# Design review: an antibody Fv against ribosomal protein bL21

The Fv covered a surface of strands and loops on large ribosomal subunit protein bL21 from Natranaerobius thermophilus, where hydrophobic side chains lay among charged ones.

Target sequence: MYAVIETGGKQYKVSEGDVLEIEKLSQETEEQVTFDKVLLVKDDENVKVGTPVLEEAQVEGTVLEHGKGEKVTVFKYKPKKNYRRKQGHRQPFSKVKIDKIKLNG

Starting Fv: VH: EVQLVQSGAEVKKPGASVKVSCKASGYTGTNLVLHWVRQAPGQGLEWIGYILAKYGETTYRRKFQGRVTMTADTSTSTVYMELSSLRSEDTAVYYCARFTFLLTGDSSNHYWGQGTLVTVSS VL: DVQVTQSPSSLSASVGDRVTITCRSSQSLLNIFDFTFLSWYLHKPGKAPQLLIYEASRRASGVPDRFSGSGSGTDFTLTISSLQPEDFATYYCQQLSRTSSTFGQGTKVEIK

A model of the two together, with the target as the first chain:
């Protein structure tokens, strides 16, 4: 069984037990989070598809940690004075363990 | 059983706005999704957009972008569709509809409101 | 935007006839993450549309066995195996996706 959820403007295919890195959540570590924008749930025999969301589906998870991604650095060579280096930007993220996919709200 | 009950017929002049309501009577869920569809005289069905009531999130057909606004009052399970800058071509019956598909066990739950006639005339 | 086109625009038939209506989508309605449902409706003046078929081939609750749907991808068919007096109406196909919905232009089924 897997679900497709939408969070932070992005879509994720998830199964129970998966650990995901997603856009940073407001919940603290060890807090439960519920994803209720569920676009699709597929099991071995059936597919349920949202229009746009499945009204009675939820995905529950637990926040494991928060962090920032690796920096991306662009080096430029400028022979004149007053040159600038571009700095990398880290993207905030949350690691979430997927605990349960619920179909009947 | 969920019933979609719409507000009554309206007569408007060109350039005005109209606001049609749709109450999901008997709805007990948390993630209500309502679509709006219209039919002009002698024409087919035309989709306008939807709203996710809990979040106030909307998607509009491009043709209506900038003229349509959908809002929700989740405490009464009521959705509103407002269409501005009305033209004679906007004369139609406006329906709210709930399109939910359950692929296992149950039949689809498509519910339509009774329709609201909006007449735009000078 | 996904377009759906019905054929024919109208037809005349007698009670007992087999009627076939087609719907063609400008894009395939199957993909890995966005399933697009194709539905068929019956619509009579002054009434709300009535769902007949959803997910291309599944009959809605209470819909008689004479209505059947088939097809996948871009080509879909509604069949009425033996037309009854109450079946004279306008029929619409509908695609419904996460981001949009589109109705066909309609097929009017008239008594001969």
């Amino acid at each position: 069984m897997y679900a497709v959820i939408e969070t932070g403007g992005k879509q994720y295919k998830v199964s129970e037990g998966d650990v995901l890195e997603i856009e940073k959540l407001s919940q603290e570590t060890e807090e439960q989070v519920t994803f209720d924008k569920v676009l699709l749930v597929k099991d071995d025999e059936n597919v349920k598809v949202g229009t746009p969301v499945l009204e009675e589906a939820q995905v529950e998870g637990t926040v494991l940690e928060h962090g920032k991604g690796e920096k991306v650095t662009v080096f430029k060579y400028k022979p004149k004075k007053n040159y600038r280096r571009k700095q990398g930007h880290r993207q905030p993220f949350s690691k979430v363990k997927i605990d349960k996919i619920k179909l009947n709200g | 059983e969920v019933q979609l009950v719409q507000s009554g017929a309206e007569v408007k002049k060109p350039g005005a706005s109209v606001k049609v309501s749709c109450k999901a009577s008997g709805y007990t869920g948390t993630n209500l999704v309502l679509h709006w569809v219209r039919q002009a005289p002698g024409q087919g069905l035309e989709w306008i957009g939807y709203i996710l009531a809990k979040y106030g999130e909307t998607t509009y057909r491009r043709k209506f972008q900038g003229r349509v606004t959908m809002t929700a009052d989740t405490s009464t399970s009521t959705v509103y569709m407002e269409l501005s800058s009305l033209r004679s071509e906007d004369t139609a019956v406006y329906y709210c509809a709930r399109f939910t598909f359950l692929l296992t066990g149950d039949s689809s739950n498509h519910y339509w409101g009774q329709g609201t006639l909006v007449t735009v005339s000078s | 935007d996904v377009q759906v086109t019905q054929s024919p625009s109208s037809l005349s038939a007698s009670v007992g006839d087999r009627v076939t209506i087609t719907c063609r989508s400008s894009q395939s309605l199957l993909n890995i993450f966005d399933f697009t449902f194709l539905s068929w409706y019956l619509h009579k003046p002054g009434k709300a549309p009535q769902l007949l078929i959803y997910e291309a081939s599944r009959r809605a609750s209470g819909v008689p066995d004479r209505f059947s749907g088939s097809g996948s991808g871009t080509d879909f068919t509604l069949t009425i195996s033996s037309l009854q007096p109450e079946d004279f109406a306008t029929y619409y196909c509908q695609q419904l996706s996460r981001t949009s919905s589109t109705f066909g232009q309609g097929t009017k089924v008239e008594i001969k």

All structures and outcomes here were computed predictions, with no experimental check. Binder residues carry a VH or VL label and are numbered sequentially along each chain; unlabelled residues belong to the target. Each candidate was built on and compared with the baseline, the best design at that point.

## Tyrosine in place of VL Phe33, alanine in place of VL Ser101

VL Phe33, in CDR-L1, lay against Val4 and Lys13, while VL Ser101, in CDR-L3, had no steady target contact. The candidate was predicted to lose affinity. It could not be placed reliably on the target, leaving the cause open.

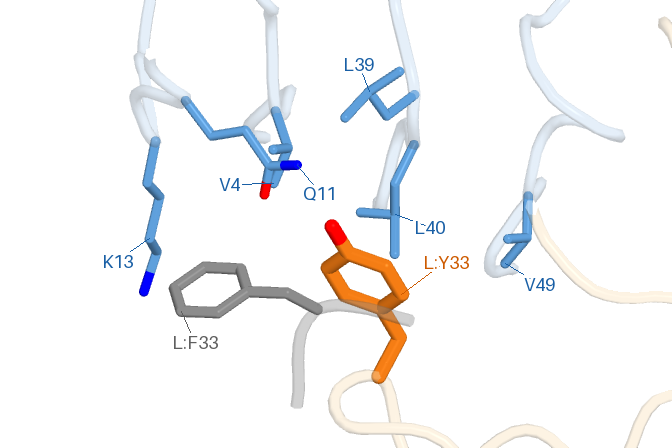
Tyrosine (orange) in place of VL Phe33 (gray), with target residues including Val4 and Lys13 in blue. Only one of the repeated predictions is pictured each time, with dashes for its possible hydrogen bonds; the text follows the consensus of the predictions, so the two can differ.

## Valine in place of VH Leu102, glycine in place of VH Thr104, leucine in place of VL Phe37

In CDR-H3, VH Leu102 had no regular partner and VH Thr104 touched Asn46 and Lys48; VL Phe37 met Val49. Introducing the substitutions left predicted affinity about unchanged, and the baseline stayed. The valine reached Lys48, the glycine only grazed Asn46 and the leucine kept Val49, so gains and losses may have cancelled.

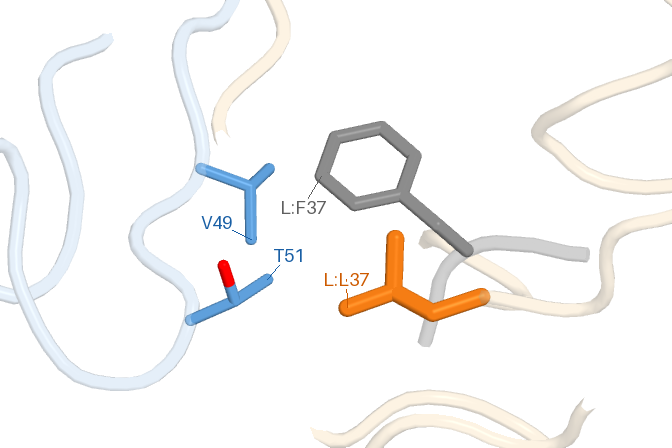
Leucine in place of VL Phe37, near Val49 and Thr51.

## Isoleucine in place of VH Tyr50, tryptophan in place of both VH Tyr55 and VH Glu57

In CDR-H2, VH Tyr50 touched Pro52, VH Tyr55 hydrogen-bonded to Asp36, and VH Glu57 formed a salt bridge with Lys37. Under these substitutions, computed affinity moved downward. No dependable pose emerged, though trading polar partners for bulky rings was a plausible cost.

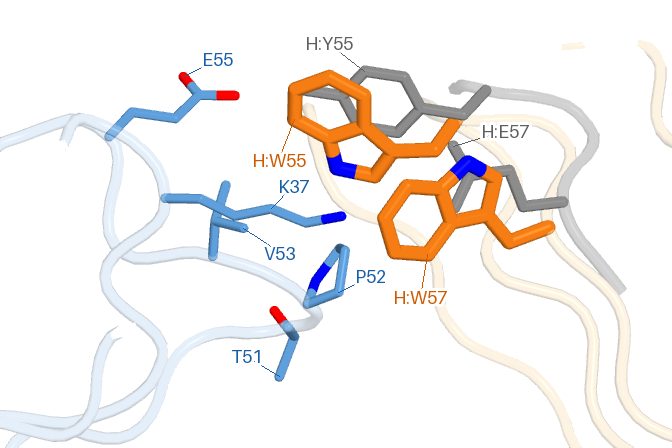
Tryptophans in place of VH Tyr55 and VH Glu57 near Lys37 and Pro52, with the old binder laid onto the new pose.

## Glycine in place of both VH Thr104 and VL Arg98

VH Thr104 touched Asn46 and Lys48. VL Arg98, in CDR-L3, paired with Glu6 and lay against Leu39 and Pro52. With both glycines applied, predicted binding was reduced. The pose was uncertain, but glycine could supply neither arginine's charge nor its packing surface.

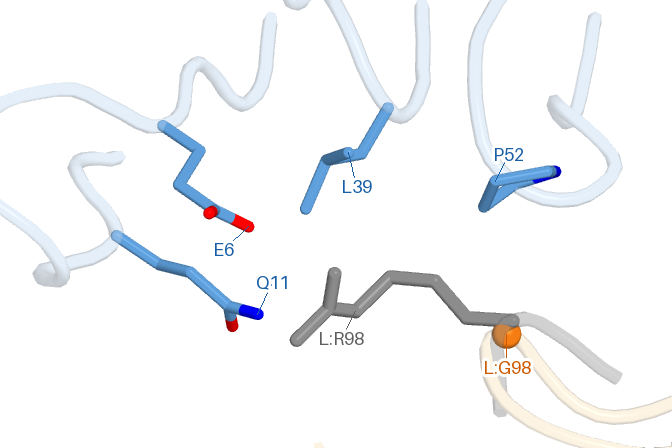
Glycine in place of VL Arg98, near Glu6, Leu39 and Pro52.

## Leucine in place of VL Phe37, alanine in place of VL Ser101

VL Phe37 rested on Val49, and VL Ser101 had no lasting contact. Modelled recognition of the target improved, and both substitutions entered the baseline. The leucine kept Val49 and the alanine found no partner, while VH Leu103 exchanged Val47 for the target's Leu103. These contacts neither clearly explained the gain nor singled out one substitution.

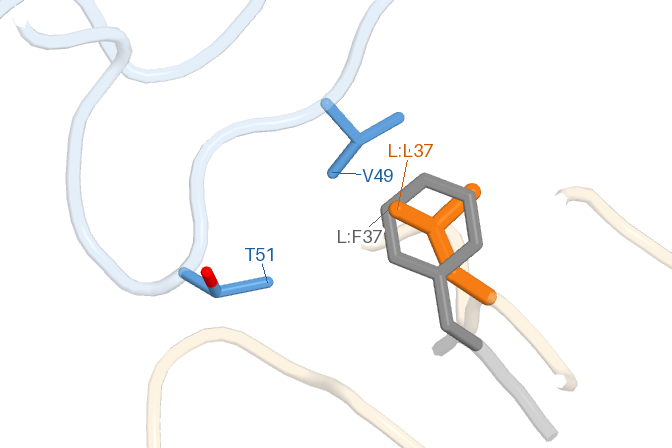
Leucine in place of VL Phe37, beside Val49 and Thr51.

## Glutamine in place of VL Leu96

VL Leu96, in CDR-L3, sat against Thr51. Engineered into the baseline, glutamine loosened predicted binding. It still met Thr51, but VL Leu37 lost Val49, suggesting that a polar amide suited this greasy patch less well.

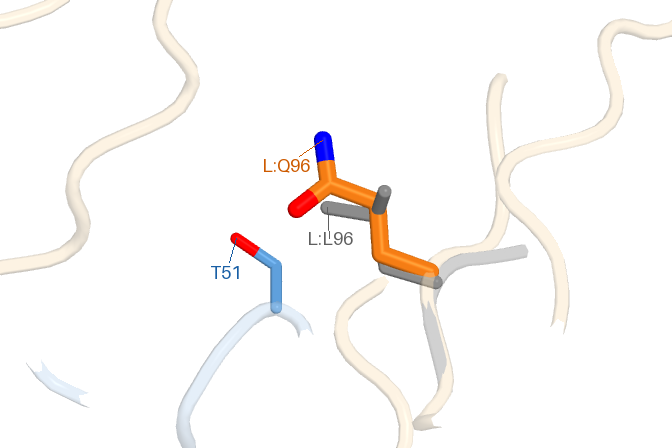
Glutamine in place of VL Leu96, beside Thr51.

## Glycine in place of both VH Thr104 and VL Arg98, isoleucine in place of VL Leu96

VH Thr104 now grazed Asn104, VL Leu96 met Thr51, and VL Arg98 touched Leu39. The candidate was predicted to lose affinity. The isoleucine kept Thr51, but VL Gly98 had no steady contact and the pose shifted, perhaps for want of a side chain against Leu39.

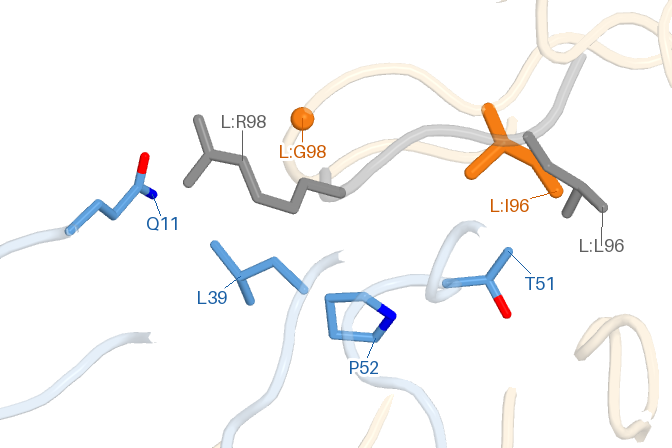
Glycine in place of VL Arg98 and isoleucine in place of VL Leu96, near Leu39 and Thr51.

## Asparagine in place of VH His35

VH His35, in CDR-H1, hydrogen-bonded to the Thr51 backbone. Introducing asparagine decreased predicted affinity. The bond vanished and the Fv shifted, probably because the shorter side chain could not span the gap.

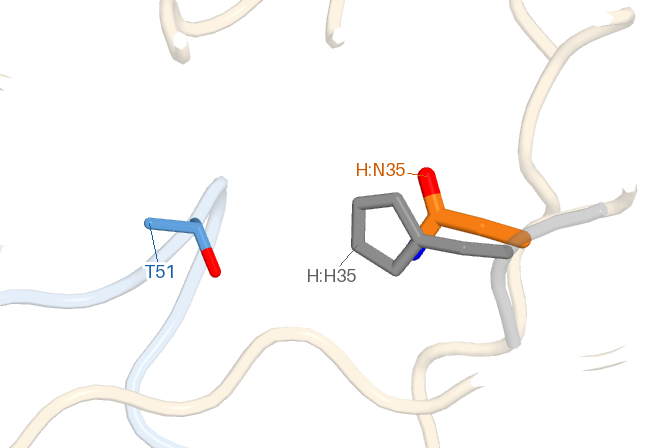
Asparagine in place of VH His35, near Thr51.

## Tyrosine in place of VH Lys54, isoleucine in place of VH Leu103

VH Lys54 formed a salt bridge with Asp36, and VH Leu103 touched Lys48 and the target's Leu103. Under this pair, computed affinity moved sharply downward. No reliable pose was found; losing the positive charge opposite Asp36 was one possible cause.

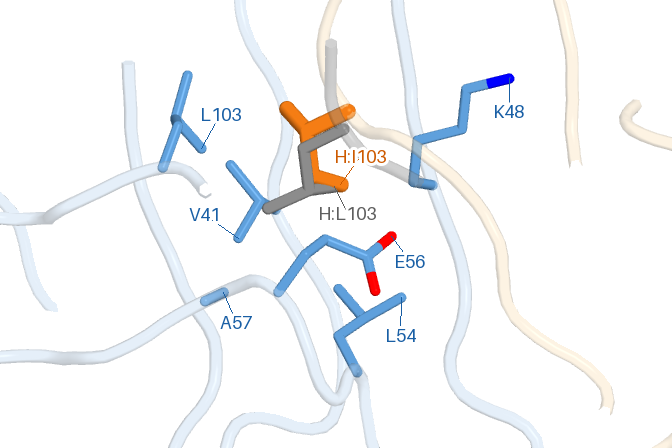
Isoleucine in place of VH Leu103, near the target's Lys48 and Leu103.

## Methionine in place of VH Phe101

VH Phe101, in CDR-H3, only brushed Val49 and Leu54. With methionine applied, predicted binding was roughly maintained, and the baseline stayed. Methionine brushed the same residues, suggesting that the ring had contributed little.

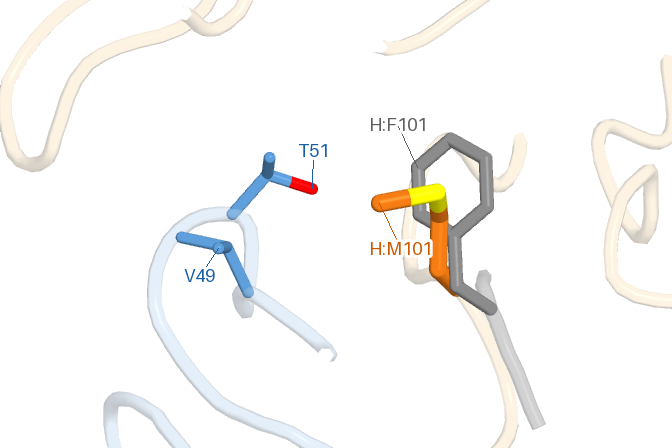
Methionine in place of VH Phe101, near Val49 and Thr51.

## Serine in place of VH Thr104, glutamine in place of VL Arg98

VH Thr104 skimmed Asn104, and VL Arg98 leaned on Leu39. Modelled recognition was poorer than in the baseline. In a shifted pose, the serine grazed Lys48 and the glutamine met Pro52 instead of Leu39. VH Leu103 also lost its packing, which may have added to the cost.

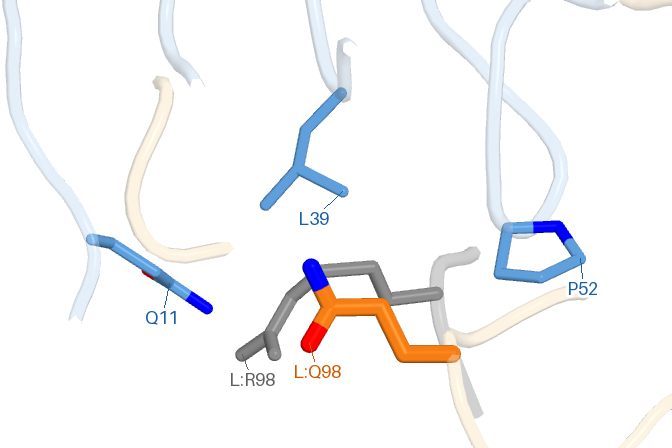
Glutamine in place of VL Arg98, near Leu39 and Pro52.

## Serine in place of VH Tyr27, glutamate in place of VH Val33, phenylalanine in place of VL Glu55

VH Tyr27 grazed the target's Glu55, which VH Val33 bonded through its backbone while touching Pro52. VL Glu55, in CDR-L2, paired with Lys48. Engineered into the baseline, the substitutions greatly loosened predicted binding. Without a trustworthy pose, the removed salt bridge and a new acid near the target's Glu55 both remained suspects.

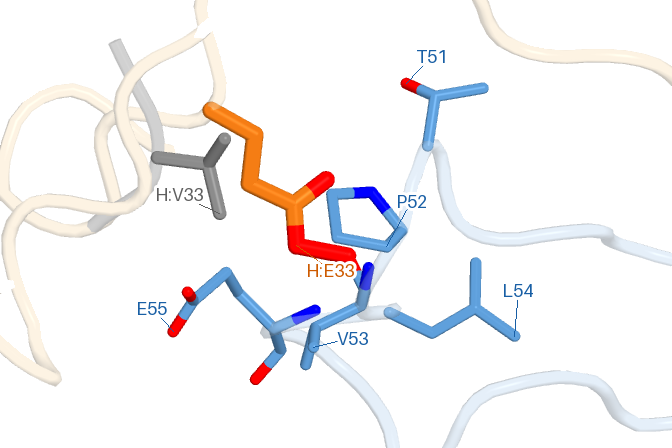
Glutamate in place of VH Val33, near the target's Pro52 and Glu55.

## Glutamine in place of VH Tyr55, lysine in place of VH Arg98, tyrosine in place of VH Thr100

VH Tyr55 bonded to Asp36 and touched Lys37. VH Arg98 formed a salt bridge with Glu55, which VH Thr100 also touched. The candidate was predicted to lose affinity. The lysine kept the bridge, but the glutamine only skimmed Asp36 and Lys37, and the new tyrosine grazed Thr51. The lost bond and shifted pose may both have mattered.

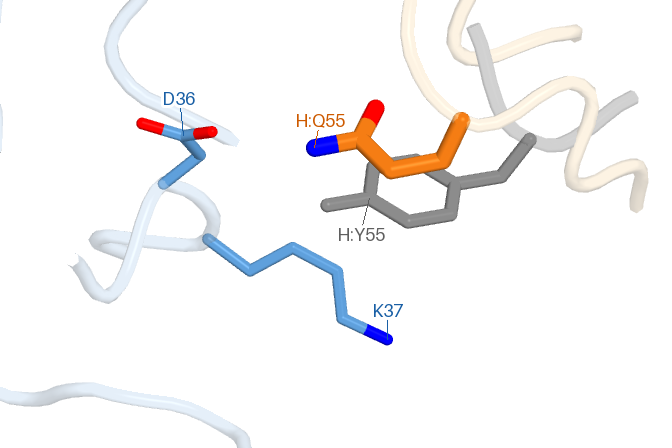
Glutamine in place of VH Tyr55, near Asp36 and Lys37.

## Glycine in place of both VH Asn31 and VH Phe101, proline in place of VH Leu102

VH Asn31 bonded to the Asp36 backbone, VH Phe101 brushed Val49 and Leu54, and VH Leu102 met Glu56. Introducing the substitutions decreased computed affinity. VH Gly31 bonded to the Glu55 backbone, VH Gly101 lost contact, and the proline only grazed Glu56. Altered loop flexibility may have caused the accompanying shift in pose.

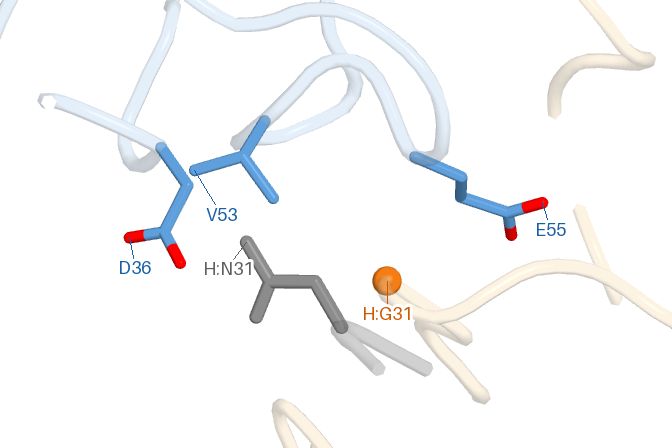
Glycine in place of VH Asn31, near Asp36 and Glu55.

## Asparagine in place of VH Phe101, lysine in place of VL Leu29, phenylalanine in place of VL Ile32

VH Phe101 lay loosely by Val49 and Leu54, and neither CDR-L1 residue steadily touched the target. Under these substitutions, predicted affinity moved upward, and all three joined the baseline. The asparagine hydrogen-bonded to the Val49 backbone, a plausible source of the gain. The new VL residues made no steady contact, but could have helped indirectly.

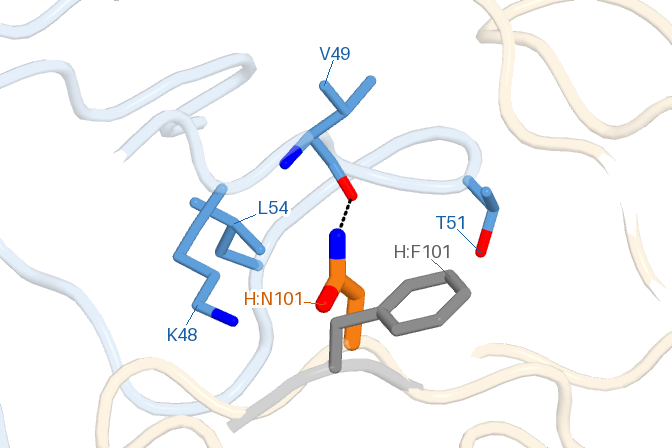
Asparagine in place of VH Phe101, near Val49 and Leu54.

## Valine in place of VH Tyr50, glutamate in place of VH Tyr55

VH Tyr50 covered Pro52, while VH Tyr55 bonded to Asp36 and lay along Lys37. With the pair applied, predicted binding was greatly reduced. The valine scarcely reached Pro52, and the glutamate only grazed Lys37. Lost ring packing and repulsion from Asp36 were likely contributors.

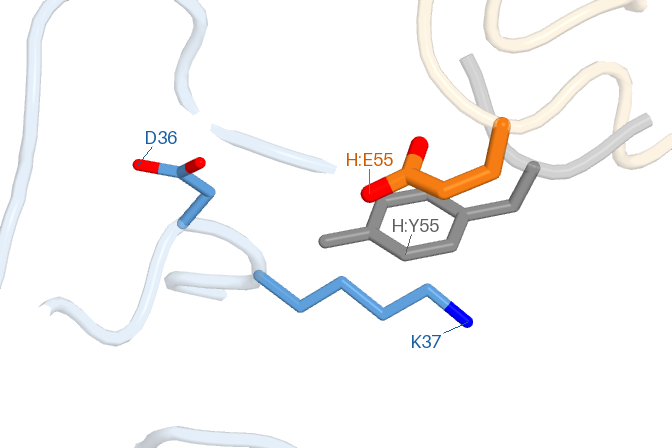
Glutamate in place of VH Tyr55, near Asp36 and Lys37.

## Histidine in place of VH Tyr55

VH Tyr55 touched Asp36 and Lys37, hydrogen-bonding to the former. Modelled recognition was about equal to that of the baseline, which was retained. Histidine kept the bond and the Lys37 contact, suggesting that another ring able to donate a hydrogen bond could serve.

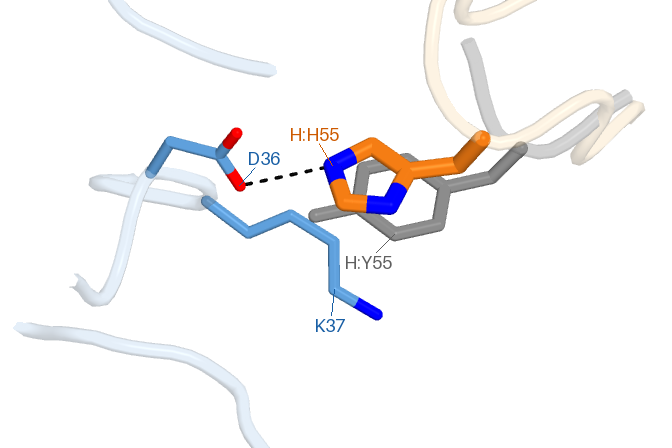
Histidine in place of VH Tyr55, near Asp36 and Lys37.

## Tryptophan in place of VL Arg98

VL Arg98 lay against Leu39 and Pro52, no longer paired with Glu6. Engineered into the baseline, tryptophan tightened predicted binding and was carried forward. It contacted Val4, Gln11, Leu39, Leu40, Val49 and Pro52, and hydrogen-bonded to the Leu39 backbone. The broad indole apparently filled a mostly hydrophobic hollow that arginine had only partly occupied.

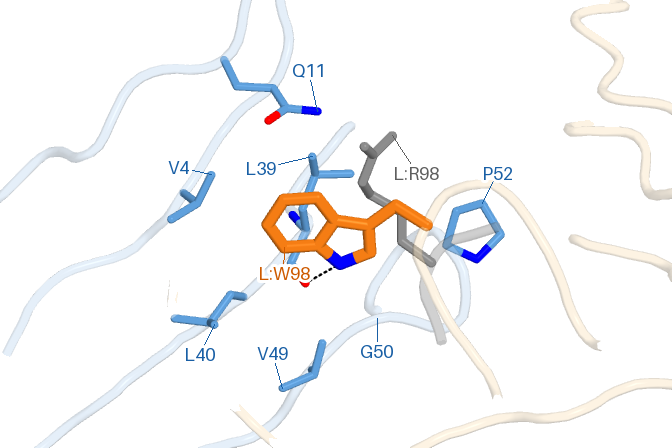
Tryptophan in place of VL Arg98, among Val4, Leu39, Leu40, Val49 and Pro52.

## Isoleucine in place of VH Leu103, alanine in place of VL Phe33

VH Leu103 nestled among the target's Lys48, Leu54, Glu56, Ala57 and Leu103; VL Phe33 met Val4 and Leu40. The candidate was predicted to keep about the same affinity and was not adopted. The isoleucine retained its neighbours and added a backbone hydrogen bond to Glu56. The alanine only grazed Leu40, but VL Phe32 reached Gln11 and Lys13, perhaps compensating.

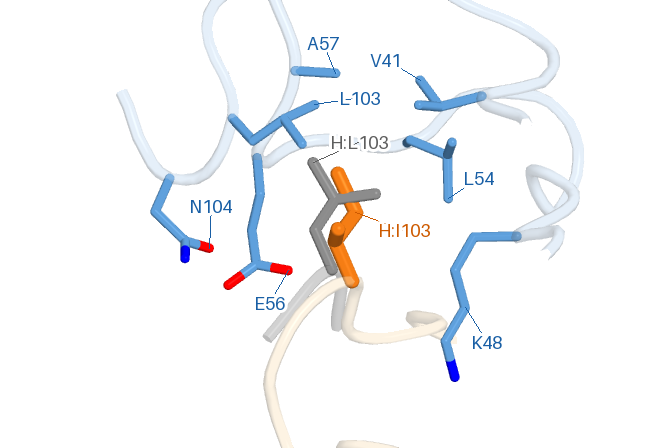
Isoleucine in place of VH Leu103, among Lys48, Leu54, Glu56 and Ala57.

## The resulting design and what the target favored

The best design carried asparagine in place of VH Phe101, lysine in place of VL Leu29, phenylalanine in place of VL Ile32, leucine in place of VL Phe37, tryptophan in place of VL Arg98 and alanine in place of VL Ser101. It was predicted to bind far better than the starting Fv, with moderate confidence in the modelled interface.

Final Fv: VH: EVQLVQSGAEVKKPGASVKVSCKASGYTGTNLVLHWVRQAPGQGLEWIGYILAKYGETTYRRKFQGRVTMTADTSTSTVYMELSSLRSEDTAVYYCARFTNLLTGDSSNHYWGQGTLVTVSS VL: DVQVTQSPSSLSASVGDRVTITCRSSQSKLNFFDFTLLSWYLHKPGKAPQLLIYEASRRASGVPDRFSGSGSGTDFTLTISSLQPEDFATYYCQQLSWTSATFGQGTKVEIK

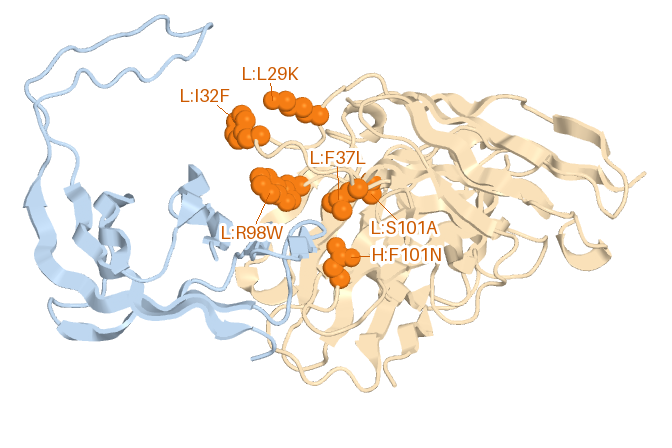
The whole final complex, with the target pale blue, the binder pale orange and the substituted side chains as orange spheres.

The predictions favored hydrophobic cover over Leu39, Leu40, Val49 and Pro52. VL Trp98 gave the only gain traced to a single substitution, and VL Phe35, VL Leu37, VH Val33 and VH Tyr50 shared that surface. Near Leu54 and Ala57, a branched aliphatic side chain such as VH Leu103 fitted.

Polar groups were favored where they reached the target's backbone, as VH His35 did at Thr51 and, less certainly, VH Asn101 did at Val49. Asp36 suited a hydrogen-bonding ring, either VH Tyr55 or histidine. The best design also kept complementary charges: VH Lys54 with Asp36, VH Glu57 with Lys37, VH Arg98 with the target's Glu55, and VL Glu55 with Lys48.

The predictions disfavored shortening VH His35 to asparagine or putting a polar amide in place of VL Leu96. On the weaker evidence of combined substitutions, they also argued against glycine or glutamine at VL position 98, removing those salt bridges, and placing acids beside the target's Asp36 or Glu55.